Substitutions in a minibinder against a But2 C-terminal domain-containing protein

The target was the ubiquitin 3 binding protein But2 C-terminal domain-containing protein from leotiomyceta, or possibly one domain of it: MKQLLELSVMLAMTGATVSAAAIPAQKITLTRTNRNCDGSLASTTELNEPFGFANLVKPASGKVVAAVVLQGATPGATYKVRLVQAPKPSPCYDNIPSDTFITDGSGNGNINFQEPVDPSATAVFVALNNLANPNDDYFTTNPKNFPLSPRA

The starting design was a helical minibinder of 69 residues: QRFLEFFKDPKNYESFMNMFMNIAKDFGGLDDEEDYKEFYDFMKTFFGDEMPDEDVKKFFDSLMARLRQ

The predicted pose of the binder on its target:
């Protein structure tokens, strides 16, 4: 059950091209960064301190799959989490499917996502925002660490 | 070391188990050897070098038992 349904015809070269090779799992740190719809850095309060990670993969099935672990964030806070396939036209964040979790007393939480690959995207990052303080309490992974078109 | 201690908390263990049960569905039901390998590699990467391979395998076996019930 793959994404190449319309390829019952013999000239399915574009379908085969779209089903690009799997991208192996990458464990990518969450840092106190906020990002524009193209994945570029918008703001930060701390570039290097890790606050957990996202484990990202593109299996041969053609989805992007993420396991997201937030650690040491604001306790008892509701974080909105997005799997962002960049670039997207601005404004983008209200148009990206999202989900939430509530951190425990130590500021920890986790959640998972999957999305069909966006054929116009070149990279993937994860974005988290505290609903009570979204402009100052945020985290992202760096999209440079998960390109959707790896040359290796 | 910090992640291993976090993981040994039963609440966190169950949260990760439930998370991976959901994720396994995105690997084609794990019937294909390639899907199986991709999922296992995803799990190993998630736990990192801090978790011994035998403990990753125990977690995987417990996960598979839950998926097959």
């Amino acid at each position: 059950m793959k994404q190449l349904l319309e390829l019952s015809v013999m000239l399915a070269m574009t379908g085969a091209t779209v089903s690009a090779a799997a991208i192996p799992a990458q464990k990518i740190t969450l840092t106190r960064t906020n990002r524009n719809c193209d994945g570029s850095l918008a703001s930060t309060t701390e570039l290097n301190e890790p606050f957990g990670f996202a484990n990202l993969v593109k299996p041969a099935s053609g989805k992007v799959v993420a396991a997201v672990v937030l650690q040491g964030a604001t306790p008892g806070a509701t974080y909105k989490v997005r799997l962002v396939q960049a670039p997207k036209p601005s404004p983008c964040y209200d148009n990206i499917p999202s989900d939430t979790f509530i951190t425990d007393g130590s500021g920890n939480g986790n959640i998972n996502f999957q999305e069909p690959v966006d054929p116009s995207a070149t990279a993937v990052f994860v974005a988290l925002n505290n609903l009570a303080n979204p402009n100052d309490d945020y985290f992202t992974t760096n999209p440079k660490n998960f390109p959707l078109s790896p040359r290796a | 070391q910090r992640f291993l201690e976090f993981f040994k908390d039963p609440k966190n263990y169950e949260s990760f188990m439930n998370m991976f049960m959901n994720i396994a569905k995105d690997f084609g039901g794990l019937d294909d050897e390639e899907d199986y390998k991709e999922f296992y590699d995803f799990m190993k990467t998630f736990f990192g070098d801090e978790m011994p391979d035998e403990d990753v395998k125990k977690f995987f076996d417990s996960l598979m038992a839950r998926l097959r019930q």

The site lay across the target's strands, where nonpolar Phe53, Val57, Val65, Ala67 and Val69 sat among polar residues such as Asn55, Lys63, Asn110 and Asn112. Target loops contributed Ala25 and Pro59 to Ser61. All structures and effects reported here came from computational prediction of the interface, not from measurement. Each step made substitutions in the binder and was compared with the current lead, initially the starting design.

Step 1. F6S with E38Y was expected to leave the complex about unchanged. In helix 1, Ser6 gave up the contact of Phe6 with target Asn108. In helix 3, Tyr38 stayed against target Pro59 and traded a hydrogen bond to the Ala60 backbone for packing with Ala22. Contacts gained and lost elsewhere may have balanced out. Neither substitution was kept.

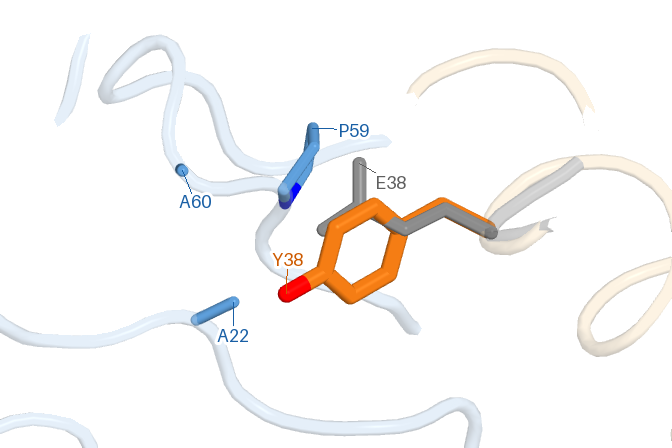
E38Y beside target Ala22, Pro59 and Ala60, with the old side chain gray, the new one orange and target residues blue. These views use one predicted model apiece and draw its polar contacts as dashes; the text follows the consensus of the predictions, so the two can differ.

Step 2. Upon I23N and T45M, the complex was predicted to form far less readily, and both were dropped. Ile23 in helix 2 had rested on target Val65, Ala67 and Asn112, and Thr45 in helix 3 on Ala25 to Lys27 and Asn55. The variant could not be placed reliably. An amide probably suited the nonpolar patch under position 23 poorly, although T45M may have contributed.

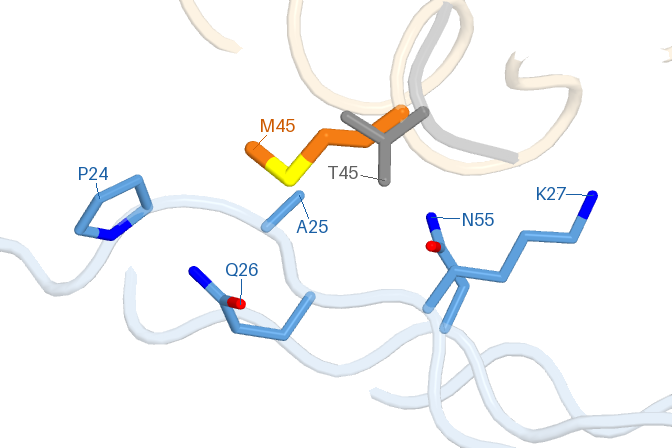
T45M near target Pro24, Ala25, Gln26, Lys27 and Asn55, with the variant superimposed on the earlier pose.

Step 3. Once F6A and F42M were introduced, the modelled interaction weakened, so the current lead stood. Ala6 did not reach target Asn108. In helix 3, Met42 kept a backbone hydrogen bond to target Asn55 but lost the ring's packing against Asn55 and Ala67. Since step 1 had tolerated a small residue at position 6, F42M seemed the likelier cause.

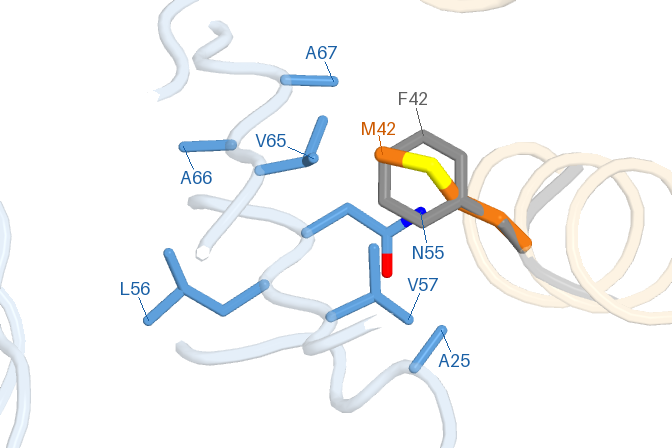
F42M among target Ala25, Asn55, Val57 and Ala67.

Step 4. The predicted effect of F3I on binding was neutral, and it was not adopted. Ile3 in helix 1 met target Phe53 as Phe3 had, suggesting that this contact did not require an aromatic ring.

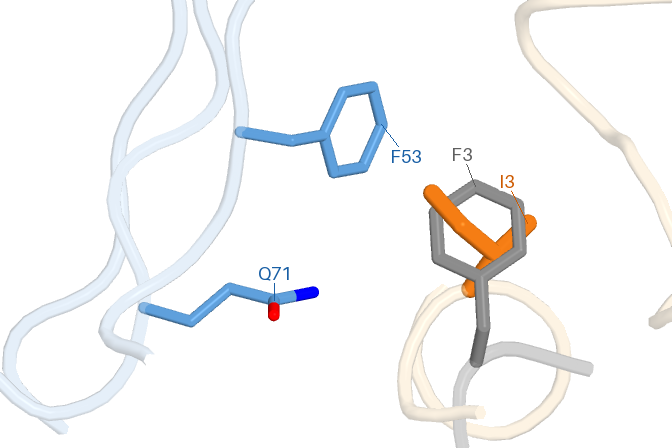
F3I beside target Phe53 and Gln71.

Step 5. I23V with F42M was expected to weaken the complex, and the pair was discarded. The shorter Val23 held target Val65 but lost Ala67 and Asn112, while Met42 again lost packing with Asn55 and Ala67. Thinner coverage of target Ala67 was a plausible cause, though the two contributions could not be separated.

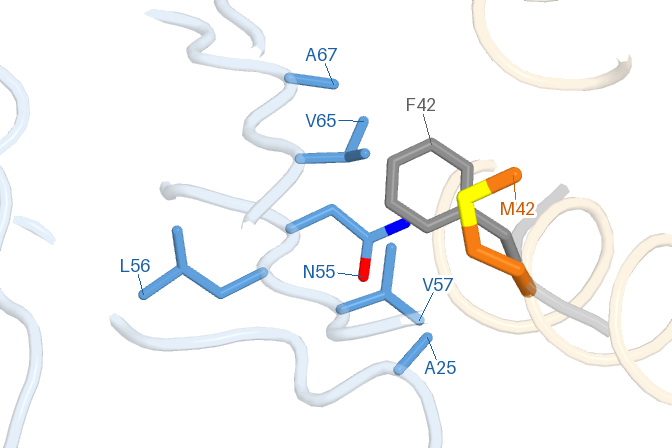
F42M with target Ala25, Asn55, Val57, Val65 and Ala67.

Step 6. Upon F16S and D41L, the modelled complex formed less readily, and neither was retained. Phe16 in helix 2 had covered target Val69 and Asn110, whereas serine made no lasting contact. Position 41 in helix 3 only grazed target Ala25 with either side chain, which pointed tentatively to the missing ring.

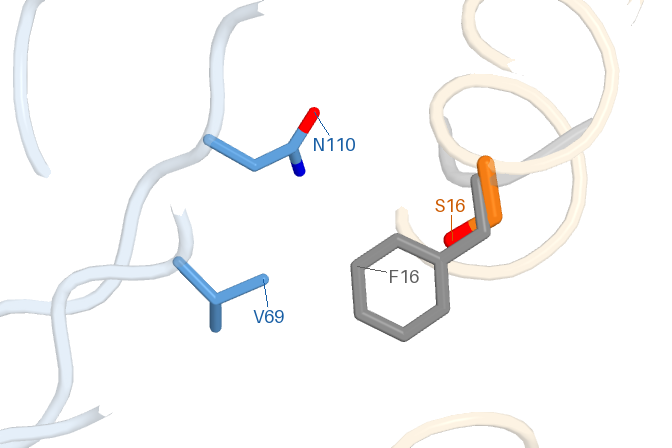
F16S beside target Val69 and Asn110.

Step 7. Once K11H was introduced, the predicted interaction persisted essentially unaltered. Lys11 in helix 2 had formed a salt bridge with target Asp104, and histidine found no steady partner. The bridge apparently added little, as is common when water competes for the charges. Lys11 stayed.

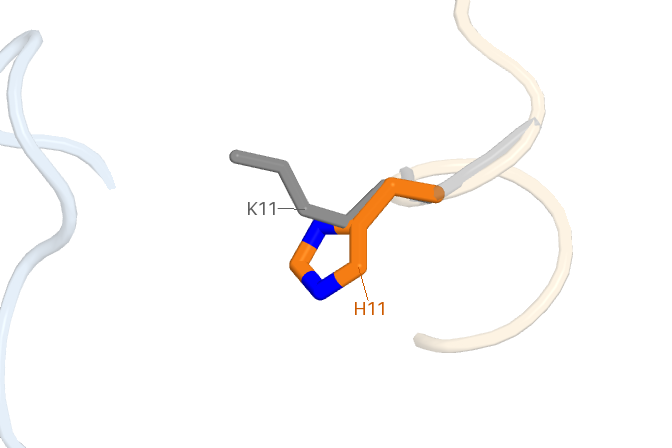
K11H, with the old binder superimposed on the new pose and no target residue near enough to draw.

Step 8. The computed effect of M19T on binding was negative. Met19 in helix 2 had spanned target Ala67, Asn110 and Asn112, but threonine touched only Asn112. The short, branched side chain probably lacked the reach to cover these strands, and Met19 was retained.

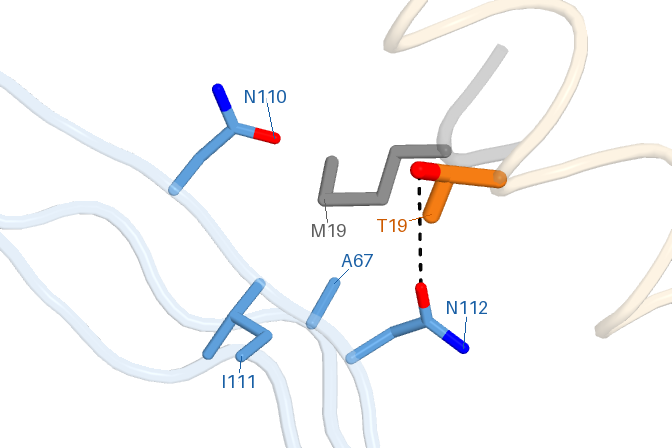
M19T against target Ala67, Asn110, Ile111 and Asn112.

Step 9. D35L with F42H was expected to weaken the complex greatly, and both were rejected. No dependable binding arrangement emerged. Asp35 in helix 3 had made no regular target contact, whereas Phe42 had lain against target Ala25, Asn55, Val57 and Ala67. A smaller, polar ring on that mostly nonpolar surface was the likelier problem, but was not tested alone.

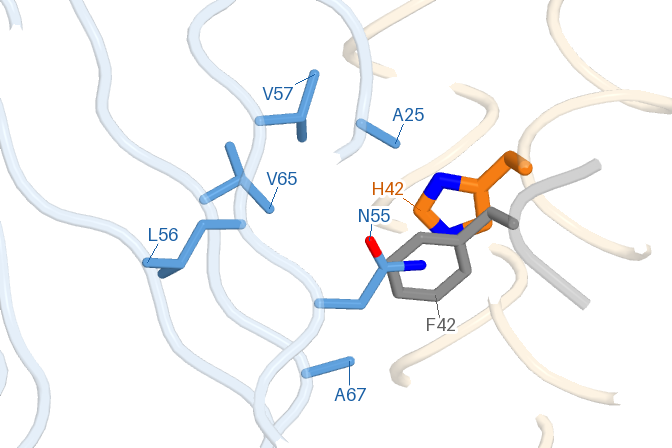
F42H among target Ala25, Asn55, Val57 and Ala67.

Step 10. Upon F3W and T45Y, the complex was predicted to form less readily, leaving the current lead in place. Trp3 still met target Phe53, but Tyr45 kept only Ala25, losing Gln26, Lys27 and Asn55. Binder Phe6 also left target Asn108. Either bulky ring may have disturbed the fit.

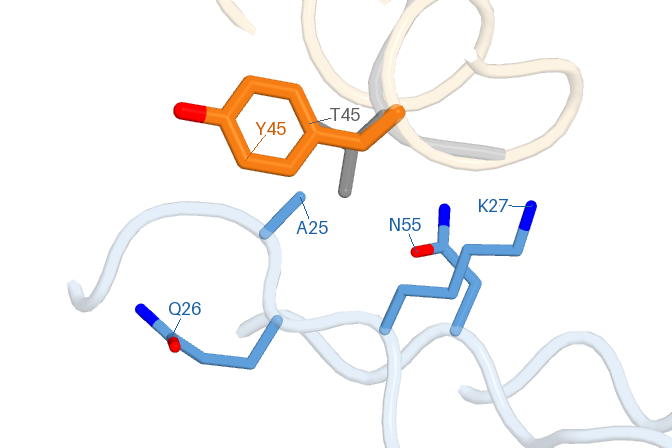
T45Y beside target Ala25, Gln26, Lys27 and Asn55.

Step 11. Once F3V and D26E were introduced, the modelled interaction strengthened, and this variant became the current lead. Val3 preserved the contact with target Phe53. In helix 2, Glu26 kept the salt bridge to target Lys63 and added packing against it, though a backbone hydrogen bond to Ser61 disappeared. Binder Met19 also gained target Ile111. Glutamate's extra methylene may have helped, but neither substitution was isolated.

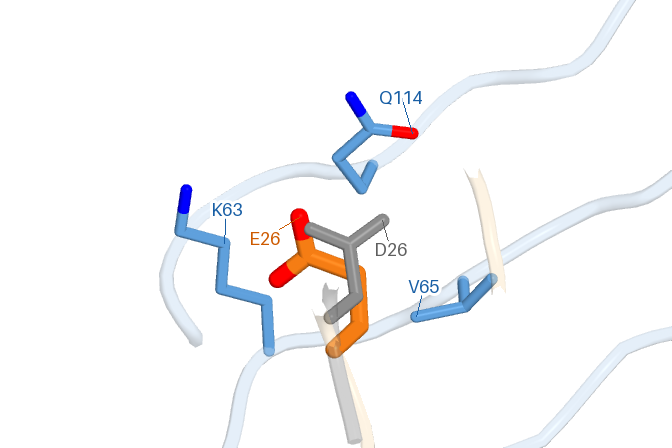
D26E beside target Lys63, Val65 and Gln114.

Step 12. The predicted effect of Q1N with M19N on binding was strongly negative, and neither was kept. At the binder's N terminus, Asn1 lost contact with target Gln71. Asn19 hydrogen-bonded to target Asn110 and still touched Asn112, but gave up Ala67 and Ile111. Together with step 8, this suggested that position 19 needed nonpolar reach.

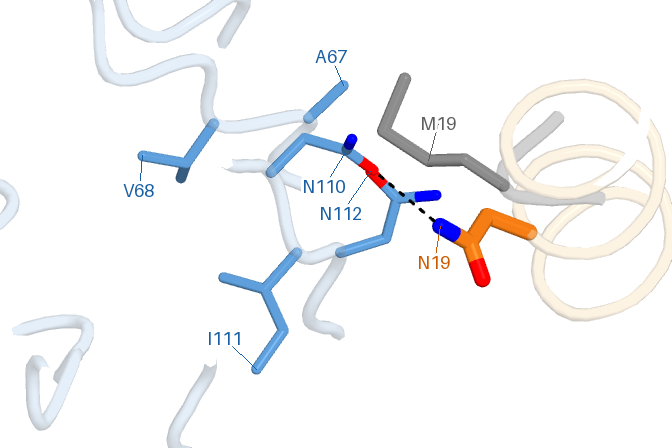
M19N against target Ala67, Val68, Asn110, Ile111 and Asn112.

Step 13. F6M was expected to strengthen the complex and was carried forward. Phe6 had touched only target Asn108, while Met6 also reached Val69 and Gln71. The flexible chain presumably followed the strand surface more closely than the rigid ring could.

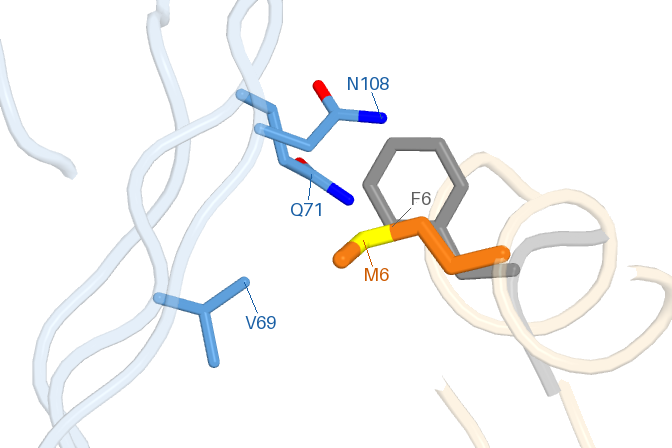
F6M beside target Val69, Gln71 and Asn108.

Step 14. Upon M43L and K57Q, the modelled complex formed more readily, and both joined the current lead. Neither position, in helices 3 and 4 respectively, steadily touched the target before or after. New hydrogen bonds linked binder Gln1 to target Asn108 and, through the backbone, binder Ser15 to target Asn110. The helices may have settled differently, but direct contacts did not explain the gain.

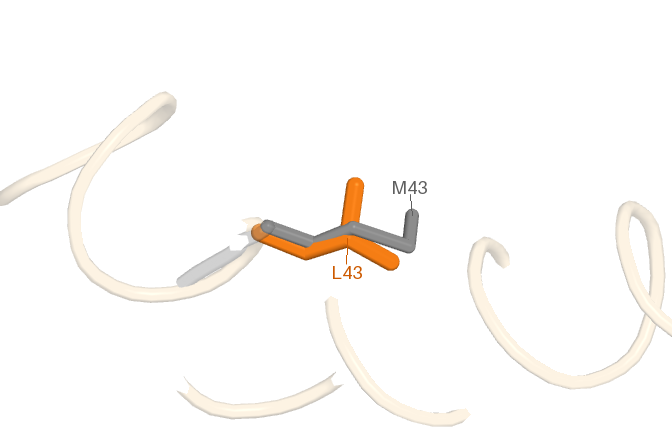
M43L, with no target residue near enough to draw.

Step 15. Once L4T and P52S were introduced, the predicted interaction remained much the same, and the pair was set aside. Position 4 in helix 1 and position 52 in a loop had no lasting target contact in either design.

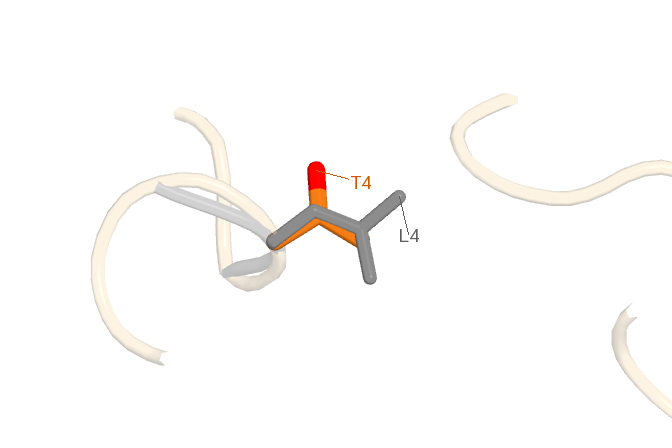
L4T, with no target residue within drawing range.

Step 16. The computed effect of T45N with A65K on binding was neutral, so neither was adopted. Asn45 exchanged packing against target Gln26 and Lys27 for hydrogen bonds to Asn55 and the Ala25 backbone. Binder position 65 in helix 4 stayed out of the interface. Binder Asn22 lost its hydrogen bond to target Asn112, and binder Phe42 its contact with target Ala25, at no evident net cost.

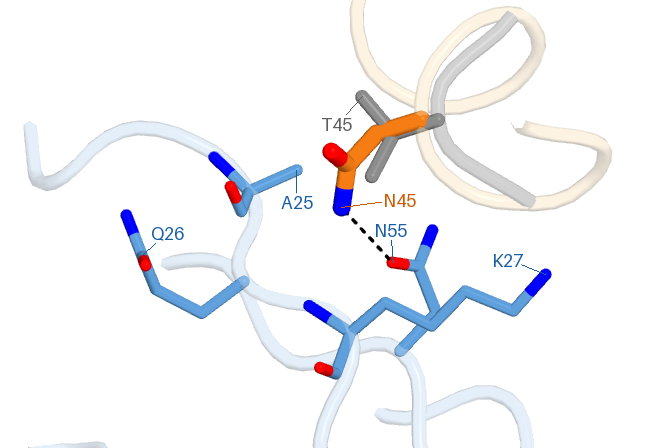
T45N beside target Ala25, Gln26, Lys27 and Asn55.

Step 17. T45N alone was expected to leave the complex about unchanged. Asn45 made the same hydrogen bonds and lost the same packing as in step 16, suggesting an even trade on this partly polar patch. Thr45 stayed.

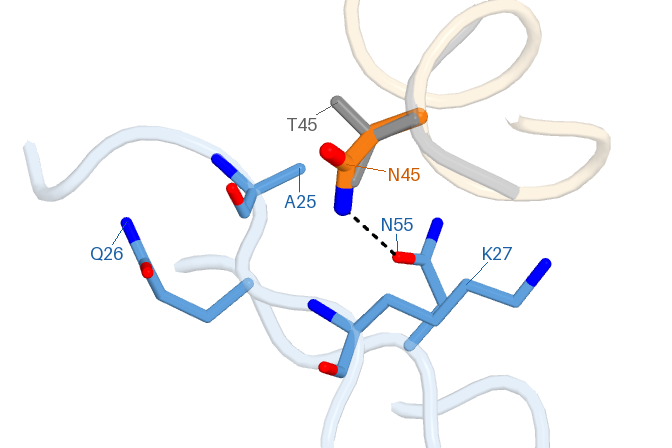
T45N with target Ala25, Gln26, Lys27 and Asn55.

Step 18. Upon R66K, the complex was predicted to form about as readily, and the current lead stood. The substitution preserved a positive charge in helix 4, where neither side chain engaged the target consistently.

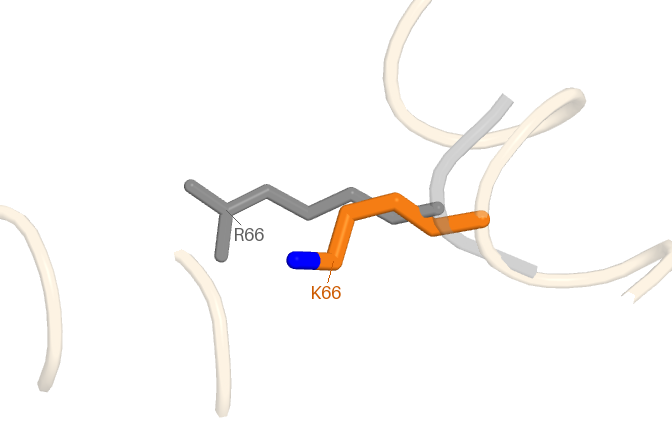
R66K, with no target residue close enough to show.

The best design came from step 14, carried F3V, F6M, D26E, M43L and K57Q, and had a confidently modelled interface with far better predicted binding than the start: QRVLEMFKDPKNYESFMNMFMNIAKEFGGLDDEEDYKEFYDFLKTFFGDEMPDEDVQKFFDSLMARLRQ

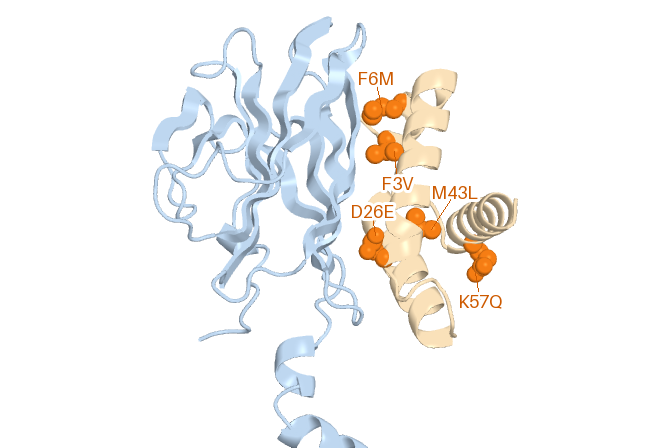
The final complex, with the target pale blue, the binder pale orange and side chains that differ from the start as orange spheres.

Overall, the predictions favored broad nonpolar coverage of target Val57, Val65, Ala67 and Val69, supplied by binder Phe16, Met19, Ile23 and Phe42, with the untested Phe27 and Phe46 alongside. The clearest evidence, from single substitutions, supported long, flexible methionine at binder positions 6 and 19. Support for phenylalanine at 16 and 42 and isoleucine at 23 came only from paired substitutions.

Around that core, the predictions favored Glu26 against target Lys63 together with Val3 against target Phe53, as well as the Leu43 and Gln57 pair outside the interface. They accepted a small polar residue, threonine or asparagine, at binder position 45, and did not depend on the Lys11 salt bridge. They disfavored variants with smaller or more polar side chains at positions 16, 19, 23 and 42, and the combination of large rings at 3 and 45.